Scientist: The binder covers a helical patch, partly hydrophobic and partly basic, and neighbouring loops on a response regulator from Hyphomicrobiales.

The target sequence is: MRTIDMSALSVLVADPNPYMVKIIRAMLRGYGITTIHEATDGAVALEAFKIHNVDIAIVDYALTTLNGIELTELLRGDEGSAHRYVPIIMLSAYTEKKRVVTARDAGITEFLRKPLCARDLYMRLLEVIENPRPFVQSAKYFGPDRRRQPDSNYADIERRAENTDDGFDSIHA

The starting 64-residue minibinder is: MSPELDRGIDELVDKLHAQPLSSEERYEVFKELVEGFPPKEAAFILLVFSYVYPELVERWYREQ

The two are predicted to dock like this:
């Protein structure tokens, strides 16, 4: 198993459930990450980008004040800021096709289904760190390149979400 | 939840990550944390650790 030193990363965790924020924080500390910024709504999350350096954001889809999609769109649209390039891992208990497509079109980097396990979050972080996607821009889109997909969990989640009933829950079965 | 609870969880996770403890030693430090807090906070510790080190929580319930 490849091991990478994550201790220098600054991570934002944004989830409306404060218990989930603490759970994700504990997972991140278990990977050796100790610079962790916490938010329970989208406005606090957005402010964290103004105050701190954020290397990766882990954002719940159903975030309050600004939901995860709205937060992503604001970050990707902020043309003067380095944070428009931040990797965004979006979390959701719901992986239906429309939700996954909407998140992809907003410019997320990865989509991860709840319930989380520590291994899956680690592997997703590792993918983001080791295989950063270049950003692309068109009239309707600014975000990570979505075309490089054959081995991506993003592509697998997208295909399964199109069916809305997937067998992907085998990790937790 | 209290800052004391947050610090306790952080310190235990950091210890379990950084130190080469035996399975028995890992369980004993976990058990000490759970037993050091009132029932509501102890339940939260069990919830958090069910995601991070589920084997410790499984053992806790077997021994209750």
């Amino acid at each position: 198993m490849r091991t990478i030193d994550m201790s220098a990363l600054s991570v934002l965790v944004a989830d409306p459930n404060p218990y989930m924020v603490k759970i994700i924080r504990a997972m991140l500390r278990g990977y050796g990450i100790t610079t962790i910024h916490e938010a329970t709504d989208g406005a606090v999350a957005l402010e964290a980008f103004k105050i701190h350096n954020v290397d990766i954001a882990i954002v719940d889809y159903a975030l309050t004040t600004l939901n995860g999609i709205e937060l992503t769109e604001l970050l990707r649209g902020d043309e003067g800021s380095a944070h428009r390039y931040v990797p965004i891992i979006m979390l959701s208990a719901y992986t239906e096709k429309k939700r996954v497509v909407t998140a992809r079109d907003a410019g997320i980097t990865e989509f991860l289904r709840k319930p989380l396990c520590a291994r899956d979050l680690y592997m997703r972080l590792l993918e983001v760190i080791e295989n950063p996607r270049p950003f692309v821009q068109s009239a309707k889109y600014f975000g990570p390149d979505r075309r490089r997909q054959p081995d991506s969990n993003y592509a697998d989640i997208e295909r399964r979400a199109e069916n809305t009933d997937d067998g992907f829950d085998s990790i937790h079965a | 939840m209290s800052p004391e609870l947050d610090r306790g969880i952080d310190e235990l996770v950091d210890k379990l990550h950084a130190q080469p403890l035996s399975s028995e030693e890992r369980y004993e430090v976990f058990k000490e944390l759970v037993e050091g807090f009132p029932p509501k906070e102890a339940a939260f510790i069990l919830l958090v650790f069910s995601y991070v080190y589920p084997e410790l929580v499984e053992r806790w319930y077997r021994e209750q």

Colleague: Its first helix faces target Lys22, Arg25, Arg29 and the turn after Gly30, while its third covers target Tyr19, Ile23, Ala26 and Met27. All structures and outcomes here are model predictions, plausible but unmeasured.

Scientist: Binder Asp10 forms salt bridges with target Arg25 and Arg29, Val13 rests on Arg29, and Phe44 on Tyr19 and Lys22. Is Asp10Lys + Val13Lys + Phe44Val a gain, loss or wash?

Colleague: A large predicted loss, with no reliable binding pose. The new lysines probably repel the arginines, and valine offers less surface than phenylalanine.

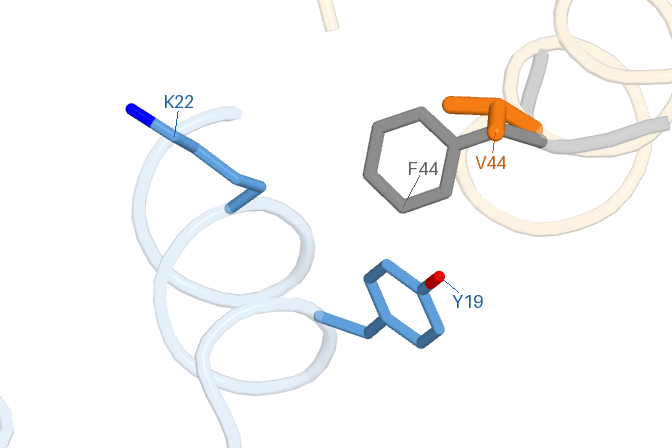
Phe44Val overlaid on the earlier pose near Tyr19 and Lys22, with the old side chain gray, the new orange and target residues blue. The close-ups each come from a single predicted structure, whose polar contacts are dashed; the discussion ignores those that don't recur across predictions.

Scientist: Binder Met1 touches target Tyr19, Asp6 pairs with Lys22, and Asp10 with both arginines. Does Met1Phe + Asp6Gln + Asp10Glu disrupt association?

Colleague: Yes, severely, in the model, which cannot place it confidently. Glutamine removes a charge, and glutamate may be too long.

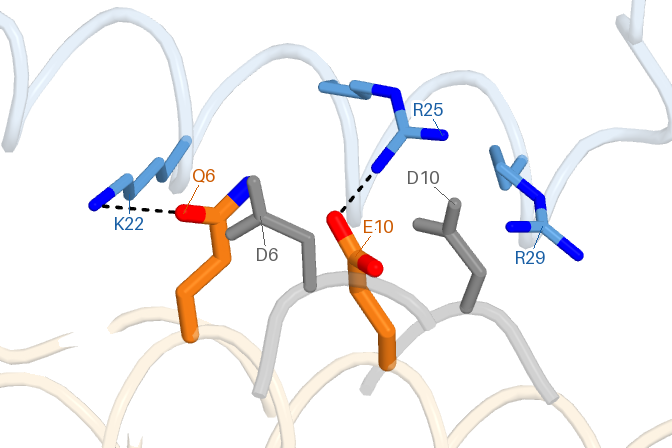
Asp10Glu and Asp6Gln near target Lys22, Arg25 and Arg29.

Scientist: Binder Leu16 has no lasting contact, Phe44 meets target Tyr19 and Lys22, and Val48 grazes Ile23 and Ala26. How would you label Leu16Phe + Phe44Tyr + Val48Ile?

Colleague: A predicted gain, making this the running best. Ile48 settles against target Lys22 and Ile23, perhaps filling space valine left empty, though no substitution is isolated. Tyr44 keeps only Tyr19, and Phe16 makes no steady contact. Binder Leu47 shifts from Ile23 to Tyr19, Met1 leaves Tyr19, and Tyr51 leaves Met27.

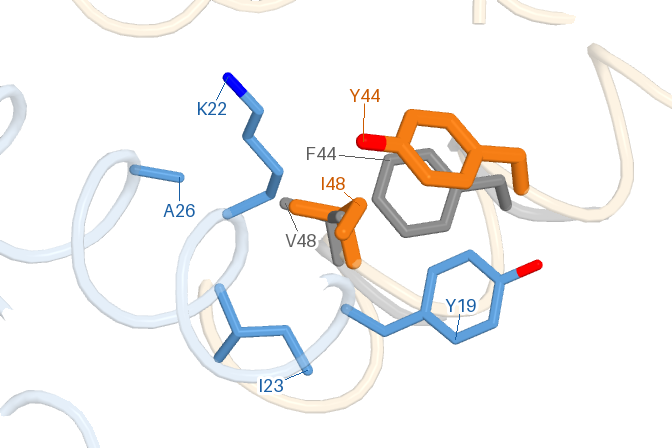
Val48Ile and Phe44Tyr near target Tyr19, Lys22, Ile23 and Ala26.

Scientist: Binder Asp6 now only brushes target Lys22, while Asp10 still bridges the arginines. What is expected of Asp6Gln + Asp10Thr?

Colleague: Binding likely falls far below the running best. No dependable pose emerges, plausibly because neutral side chains cannot form salt bridges.

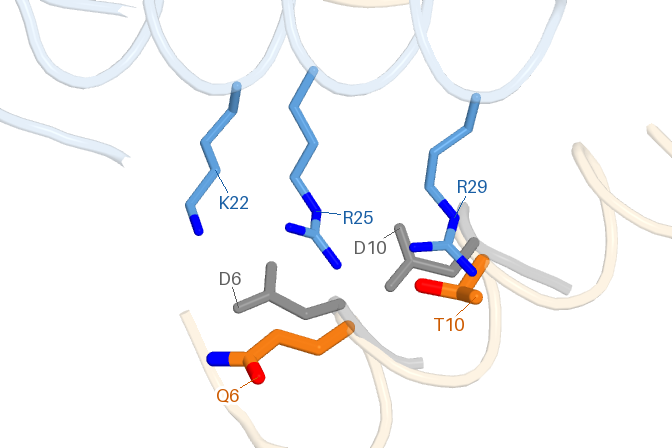
Asp10Thr and Asp6Gln overlaid near target Lys22, Arg25 and Arg29.

Scientist: Binder Asp10, Val13 and Asp14 all meet target Arg29, the acids through salt bridges. Does Asp10Ser + Val13Ile + Asp14Glu favour binding?

Colleague: It strongly disfavours predicted binding, leaving the placement uncertain. Two changes are conservative, so I suspect the lost charge at position 10.

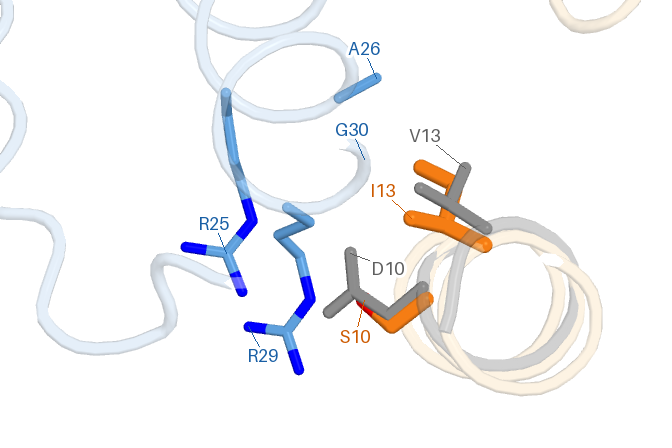
Val13Ile and Asp10Ser overlaid near target Arg25 and Arg29.

Scientist: Binder Asp6 skims target Lys22, while Asp10 and Val13 hold Arg29. Gain, loss or wash for Asp6Gln + Asp10Lys + Val13Thr?

Colleague: A heavy computed loss, without a trustworthy pose. Removing two acids and adding a lysine seems ill suited to this basic surface.

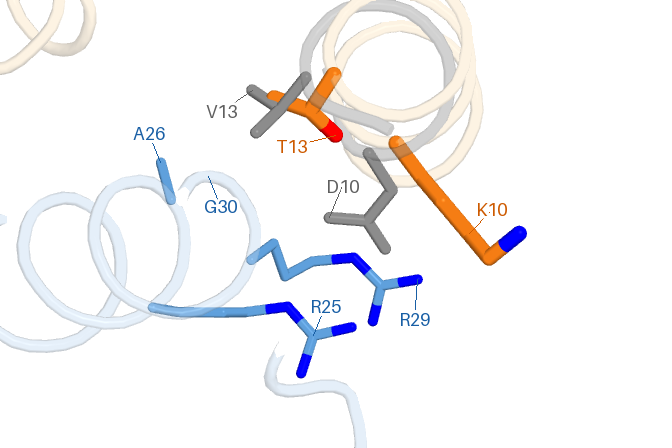
Asp10Lys and Val13Thr overlaid near target Arg25 and Arg29.

Scientist: Binder Gln19 and Ser23 lack steady contacts, and Ile48 touches target Lys22 and Ile23. Does Gln19Glu + Ser23Asp + Ile48Val disrupt association?

Colleague: Yes, it is predicted to weaken. Val48 retains Ile23 but loses Lys22, which binder Tyr44 picks up. That fits isoleucine filling the space better, although the new acids, still without contacts, could contribute.

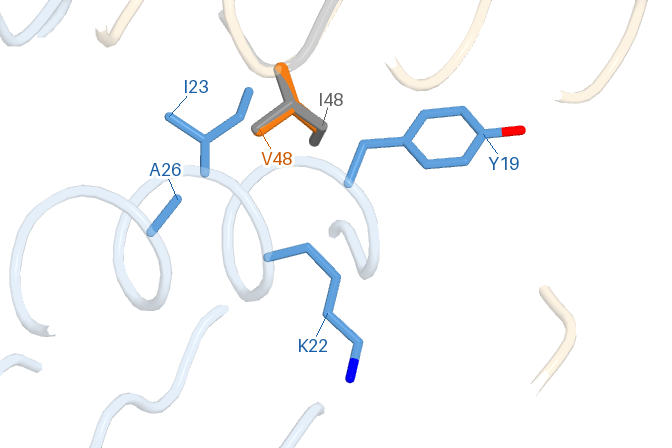
Ile48Val near target Tyr19, Lys22, Ile23 and Ala26.

Scientist: Binder His17 hydrogen-bonds to the target's Gly30 backbone and touches Tyr31 and Gly32. Val34 has no steady partner, and Ile48 meets Lys22 and Ile23. Your label for His17Arg + Val34Ala + Ile48Leu?

Colleague: A large predicted loss. Arg17 keeps the packing but loses the hydrogen bond, a plausible cause. Leu48 adds target Ala26 and binder Tyr51 regains Met27, while Leu47 leaves Tyr19, so new contacts guarantee nothing.

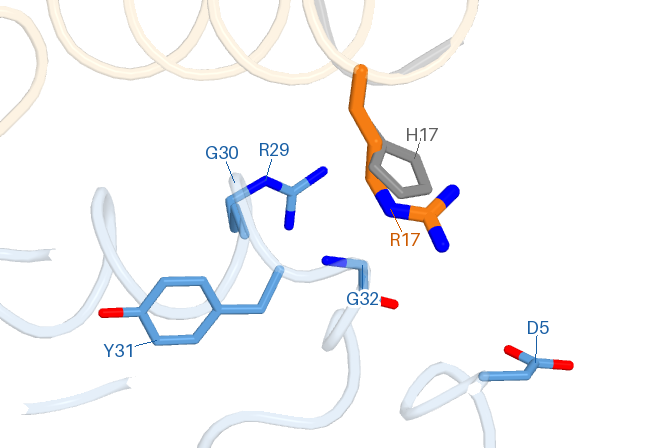
His17Arg near target Gly30, Tyr31 and Gly32, with the old binder laid onto the new pose.

Scientist: Binder Asp10 and Val13 both lie against target Arg29. What is the outlook for Asp10Gln + Val13Tyr?

Colleague: Likely much impaired, with no settled pose. Glutamine lacks the charge, and tyrosine may crowd the arginine.

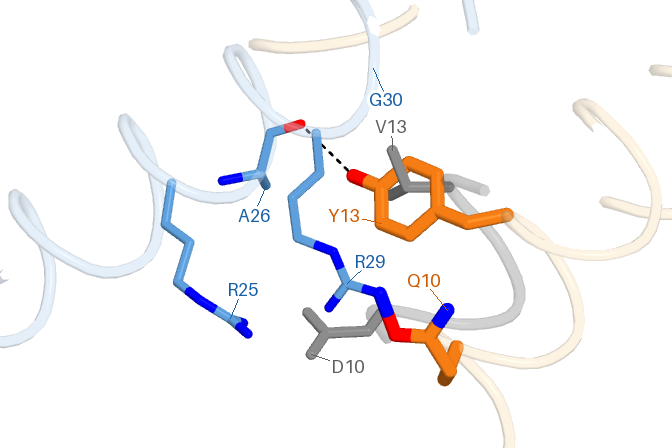
Val13Tyr and Asp10Gln near target Arg25, Ala26 and Arg29.

Scientist: Binder Asp6 grazes target Lys22, and Asp10 pairs with Arg25 and Arg29. Does Asp6Asn + Asp10Glu favour or disfavour binding?

Colleague: It sharply disfavours modelled binding, and the pose becomes unreliable. With Asp6 so lightly engaged, this suggests position 10 needs aspartate's length as well as its charge.

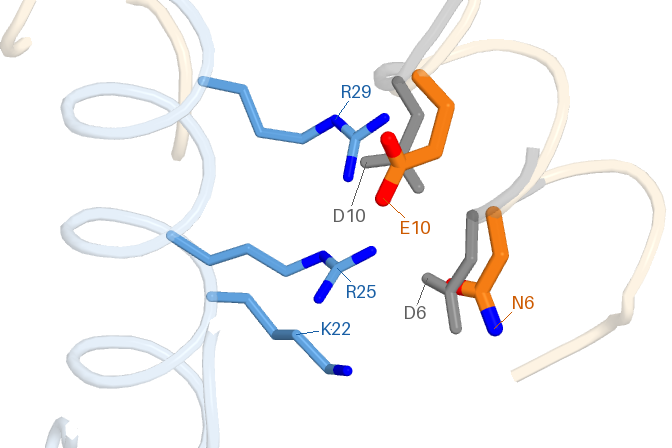
Asp10Glu and Asp6Asn overlaid near target Lys22, Arg25 and Arg29.

Scientist: Binder Gly8 and Gly36 make no steady contact, and Tyr51 rests on target Ile23. A quick check on Gly8Ala + Gly36Ser + Tyr51Phe?

Colleague: A predicted gain, and the new running best. Phe51 still touches Ile23 and the other two gain no partners, so contacts don't explain it. Replacing glycines may steady the helices, and shedding a hydroxyl may suit the hydrophobic patch.

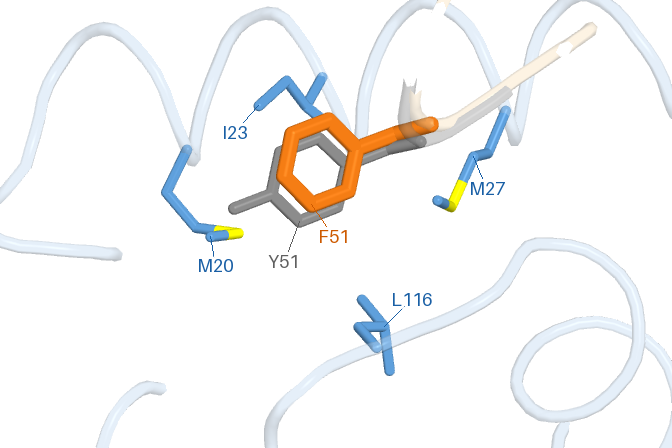
Tyr51Phe near target Met20, Ile23, Met27 and Leu116.

Scientist: Binder Val29 and Glu32, in the second helix, have no lasting target contact. Does Val29Lys + Glu32Lys disrupt association?

Colleague: No, association is predicted to improve, so both carry forward. Neither lysine engages the target, but binder Phe51 and Val52 now pack against target Met27. Any effect is presumably indirect.

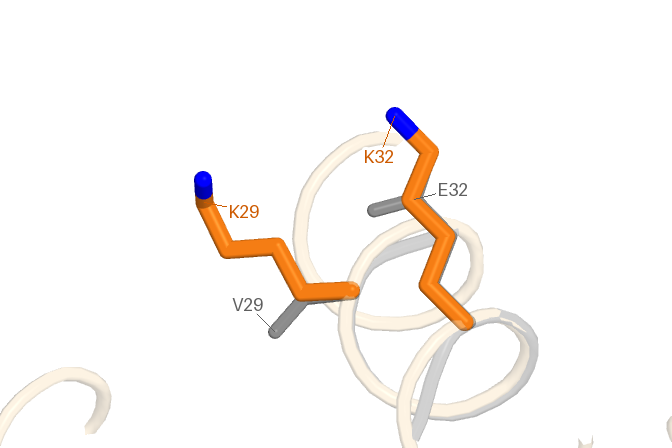
Val29Lys and Glu32Lys, with no target residue close enough to draw.

Scientist: Binder His17 holds the target's Gly30 backbone, Leu47 touches Tyr19, and Phe51 covers Ile23 and Met27. Is His17Met + Leu47Gly + Phe51Val a gain, a loss or neutral?

Colleague: A major predicted loss, with no convincing pose. Methionine cannot replicate the hydrogen bond, and the smaller residues probably hollow out the interface.

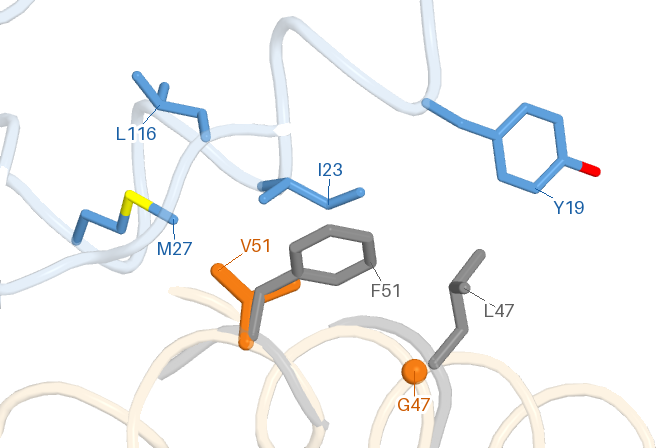
Phe51Val and Leu47Gly overlaid near target Tyr19, Ile23 and Met27.

Scientist: Binder Asp6 again forms a salt bridge with target Lys22, and Leu47 meets Tyr19. How should Asp6Leu + Leu47Phe compare with the running best?

Colleague: Likely far weaker, and the model cannot settle its position. Leucine forfeits the salt bridge, and phenylalanine may be too bulky beside Tyr19.

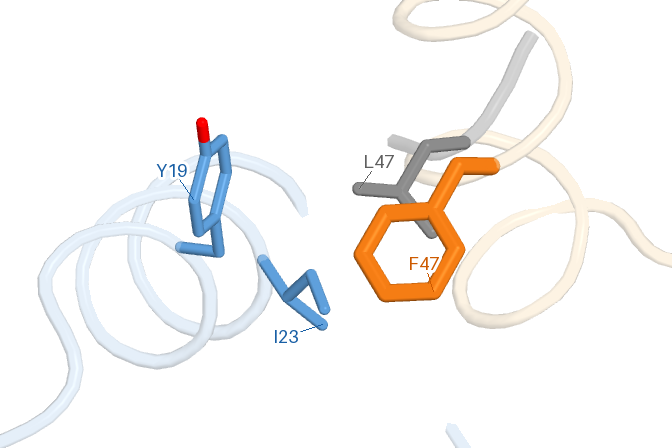
Leu47Phe near target Tyr19 and Ile23.

Scientist: Binder Asp10 bridges the target arginines, Phe51 covers Ile23 and Met27, and Tyr53 brushes Gly30. Your view on Asp10Tyr + Phe51Leu + Tyr53Gln?

Colleague: It greatly disfavours computed binding, and no firm pose remains. The arginines lose an acidic partner, and leucine may cover less than phenylalanine.

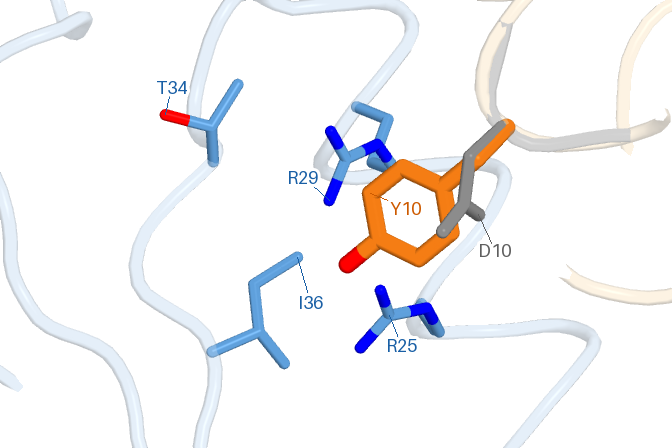
Asp10Tyr overlaid near target Arg25 and Arg29.

Scientist: Binder Asp6 and Asp10 pair with the target's basic residues, and Val52 touches Ala26 and Met27. Gain, loss or wash for Asp6Trp + Asp10Tyr + Val52Tyr?

Colleague: A steep predicted loss, with the placement in doubt. Aromatic bulk apparently cannot replace charge pairing, and tyrosine may not fit against Ala26.

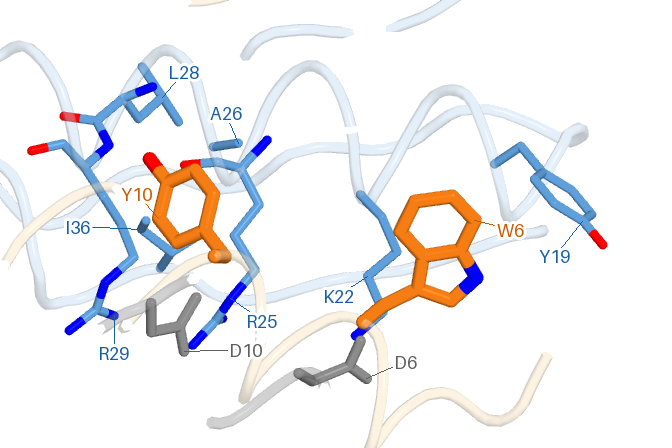
Asp6Trp and Asp10Tyr overlaid near target Lys22, Arg25 and Arg29.

Scientist: Binder Asp6 pairs with target Lys22 and Asp14 with Arg29, while Val52 lies on Ala26 and Met27. Does Asp6Asn + Asp14Glu + Val52Glu disrupt association?

Colleague: Yes, badly, by prediction, and no credible pose survives. Glu52 would put a charge against hydrophobic surface, though altering the two aspartates may also matter.

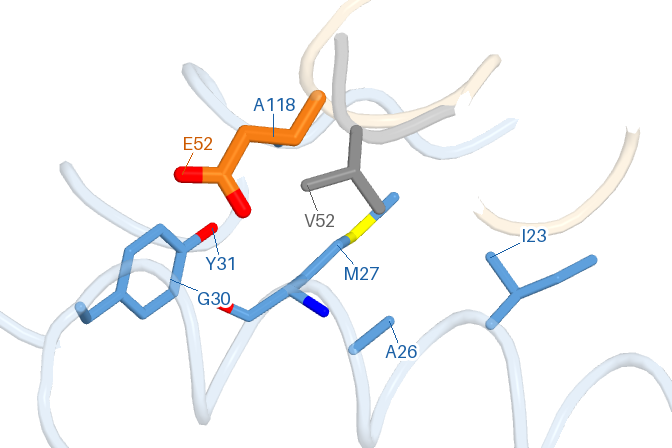
Val52Glu overlaid near target Ala26, Met27 and Tyr31.

Scientist: Binder Lys15 has no steady partner, His17 grips the target from Gly30 to Gly32, and Tyr44 touches Tyr19 and Lys22. How would you label Lys15Gln + His17Glu + Tyr44Glu?

Colleague: A large predicted loss. Glu17 touches only Gly30, without the hydrogen bond. Glu44 packs against and hydrogen-bonds to Tyr19 but loses Lys22, which binder Met1 picks up, and Phe51 leaves Met27. The new bond seemingly cannot offset these losses.

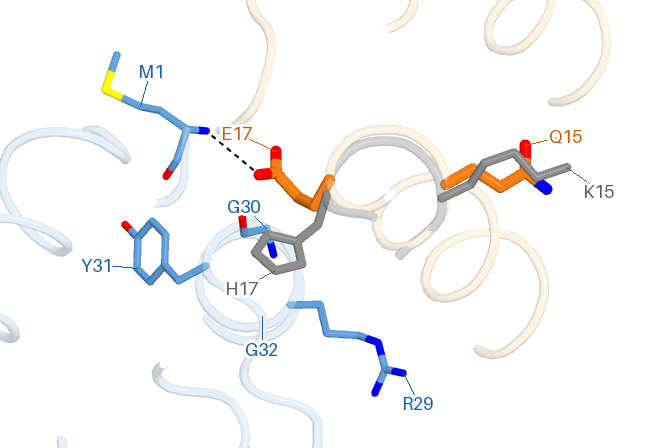
His17Glu and Lys15Gln near target Arg29, Gly30, Tyr31 and Gly32.

Scientist: Binder Asp10 holds the target arginines, Leu47 meets Tyr19, and Ile48 meets Lys22 and Ile23. What do you expect from Asp10Glu + Leu47Gln + Ile48Arg?

Colleague: Likely much poorer binding, without a reliable pose. Besides lengthening the acid, it makes two hydrophobic contacts polar and puts a positive charge beside target Lys22.

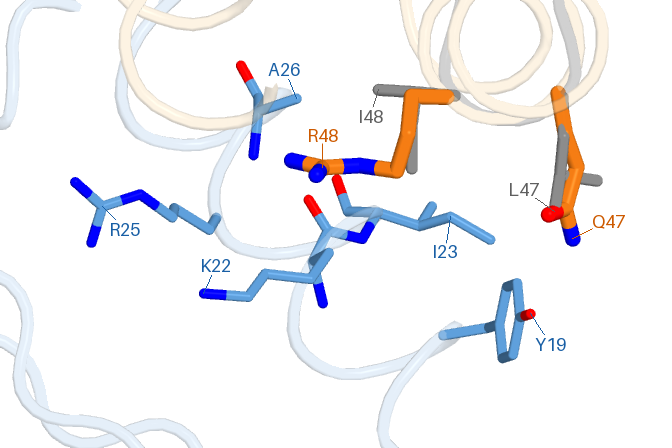
Ile48Arg and Leu47Gln overlaid near target Tyr19, Lys22 and Ile23.

Scientist: Which design comes out best?

Colleague: The one carrying Gly8Ala + Leu16Phe + Val29Lys + Glu32Lys + Gly36Ser + Phe44Tyr + Val48Ile + Tyr51Phe. It is predicted to bind far better than the start, with a confidently modelled interface.

Its sequence is: MSPELDRAIDELVDKFHAQPLSSEERYEKFKKLVESFPPKEAAYILLIFSFVYPELVERWYREQ

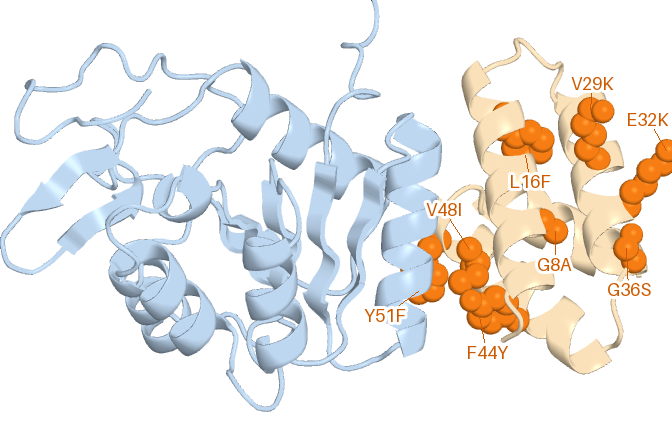
The final complex, with the target pale blue, the binder pale orange and side chains changed from the start as orange spheres.

Scientist: So what does this target want from a binder?

Colleague: The predictions favour short acids facing its basic residues: binder Asp6 against Lys22, Asp10 against Arg25 and Arg29, and Asp14 against Arg29, with compact Val13 alongside. Every mutant replacing Asp10 fares far worse, even with glutamate, though it never changes alone. They also favour binder His17 hydrogen-bonding to the target's Gly30 backbone.

On the third helix, they favour aromatic Tyr44 and aliphatic Leu47 on target Tyr19, Ile48 on Lys22 and Ile23, Phe51 on Ile23 and Met27, and small Val52 on Ala26 and Met27. Since the substitutions come in groups, individual preferences remain inferences. The predictions argue against positive charge facing the target's arginines, stripping the binder's interface acids, and charging or markedly shrinking its hydrophobic face.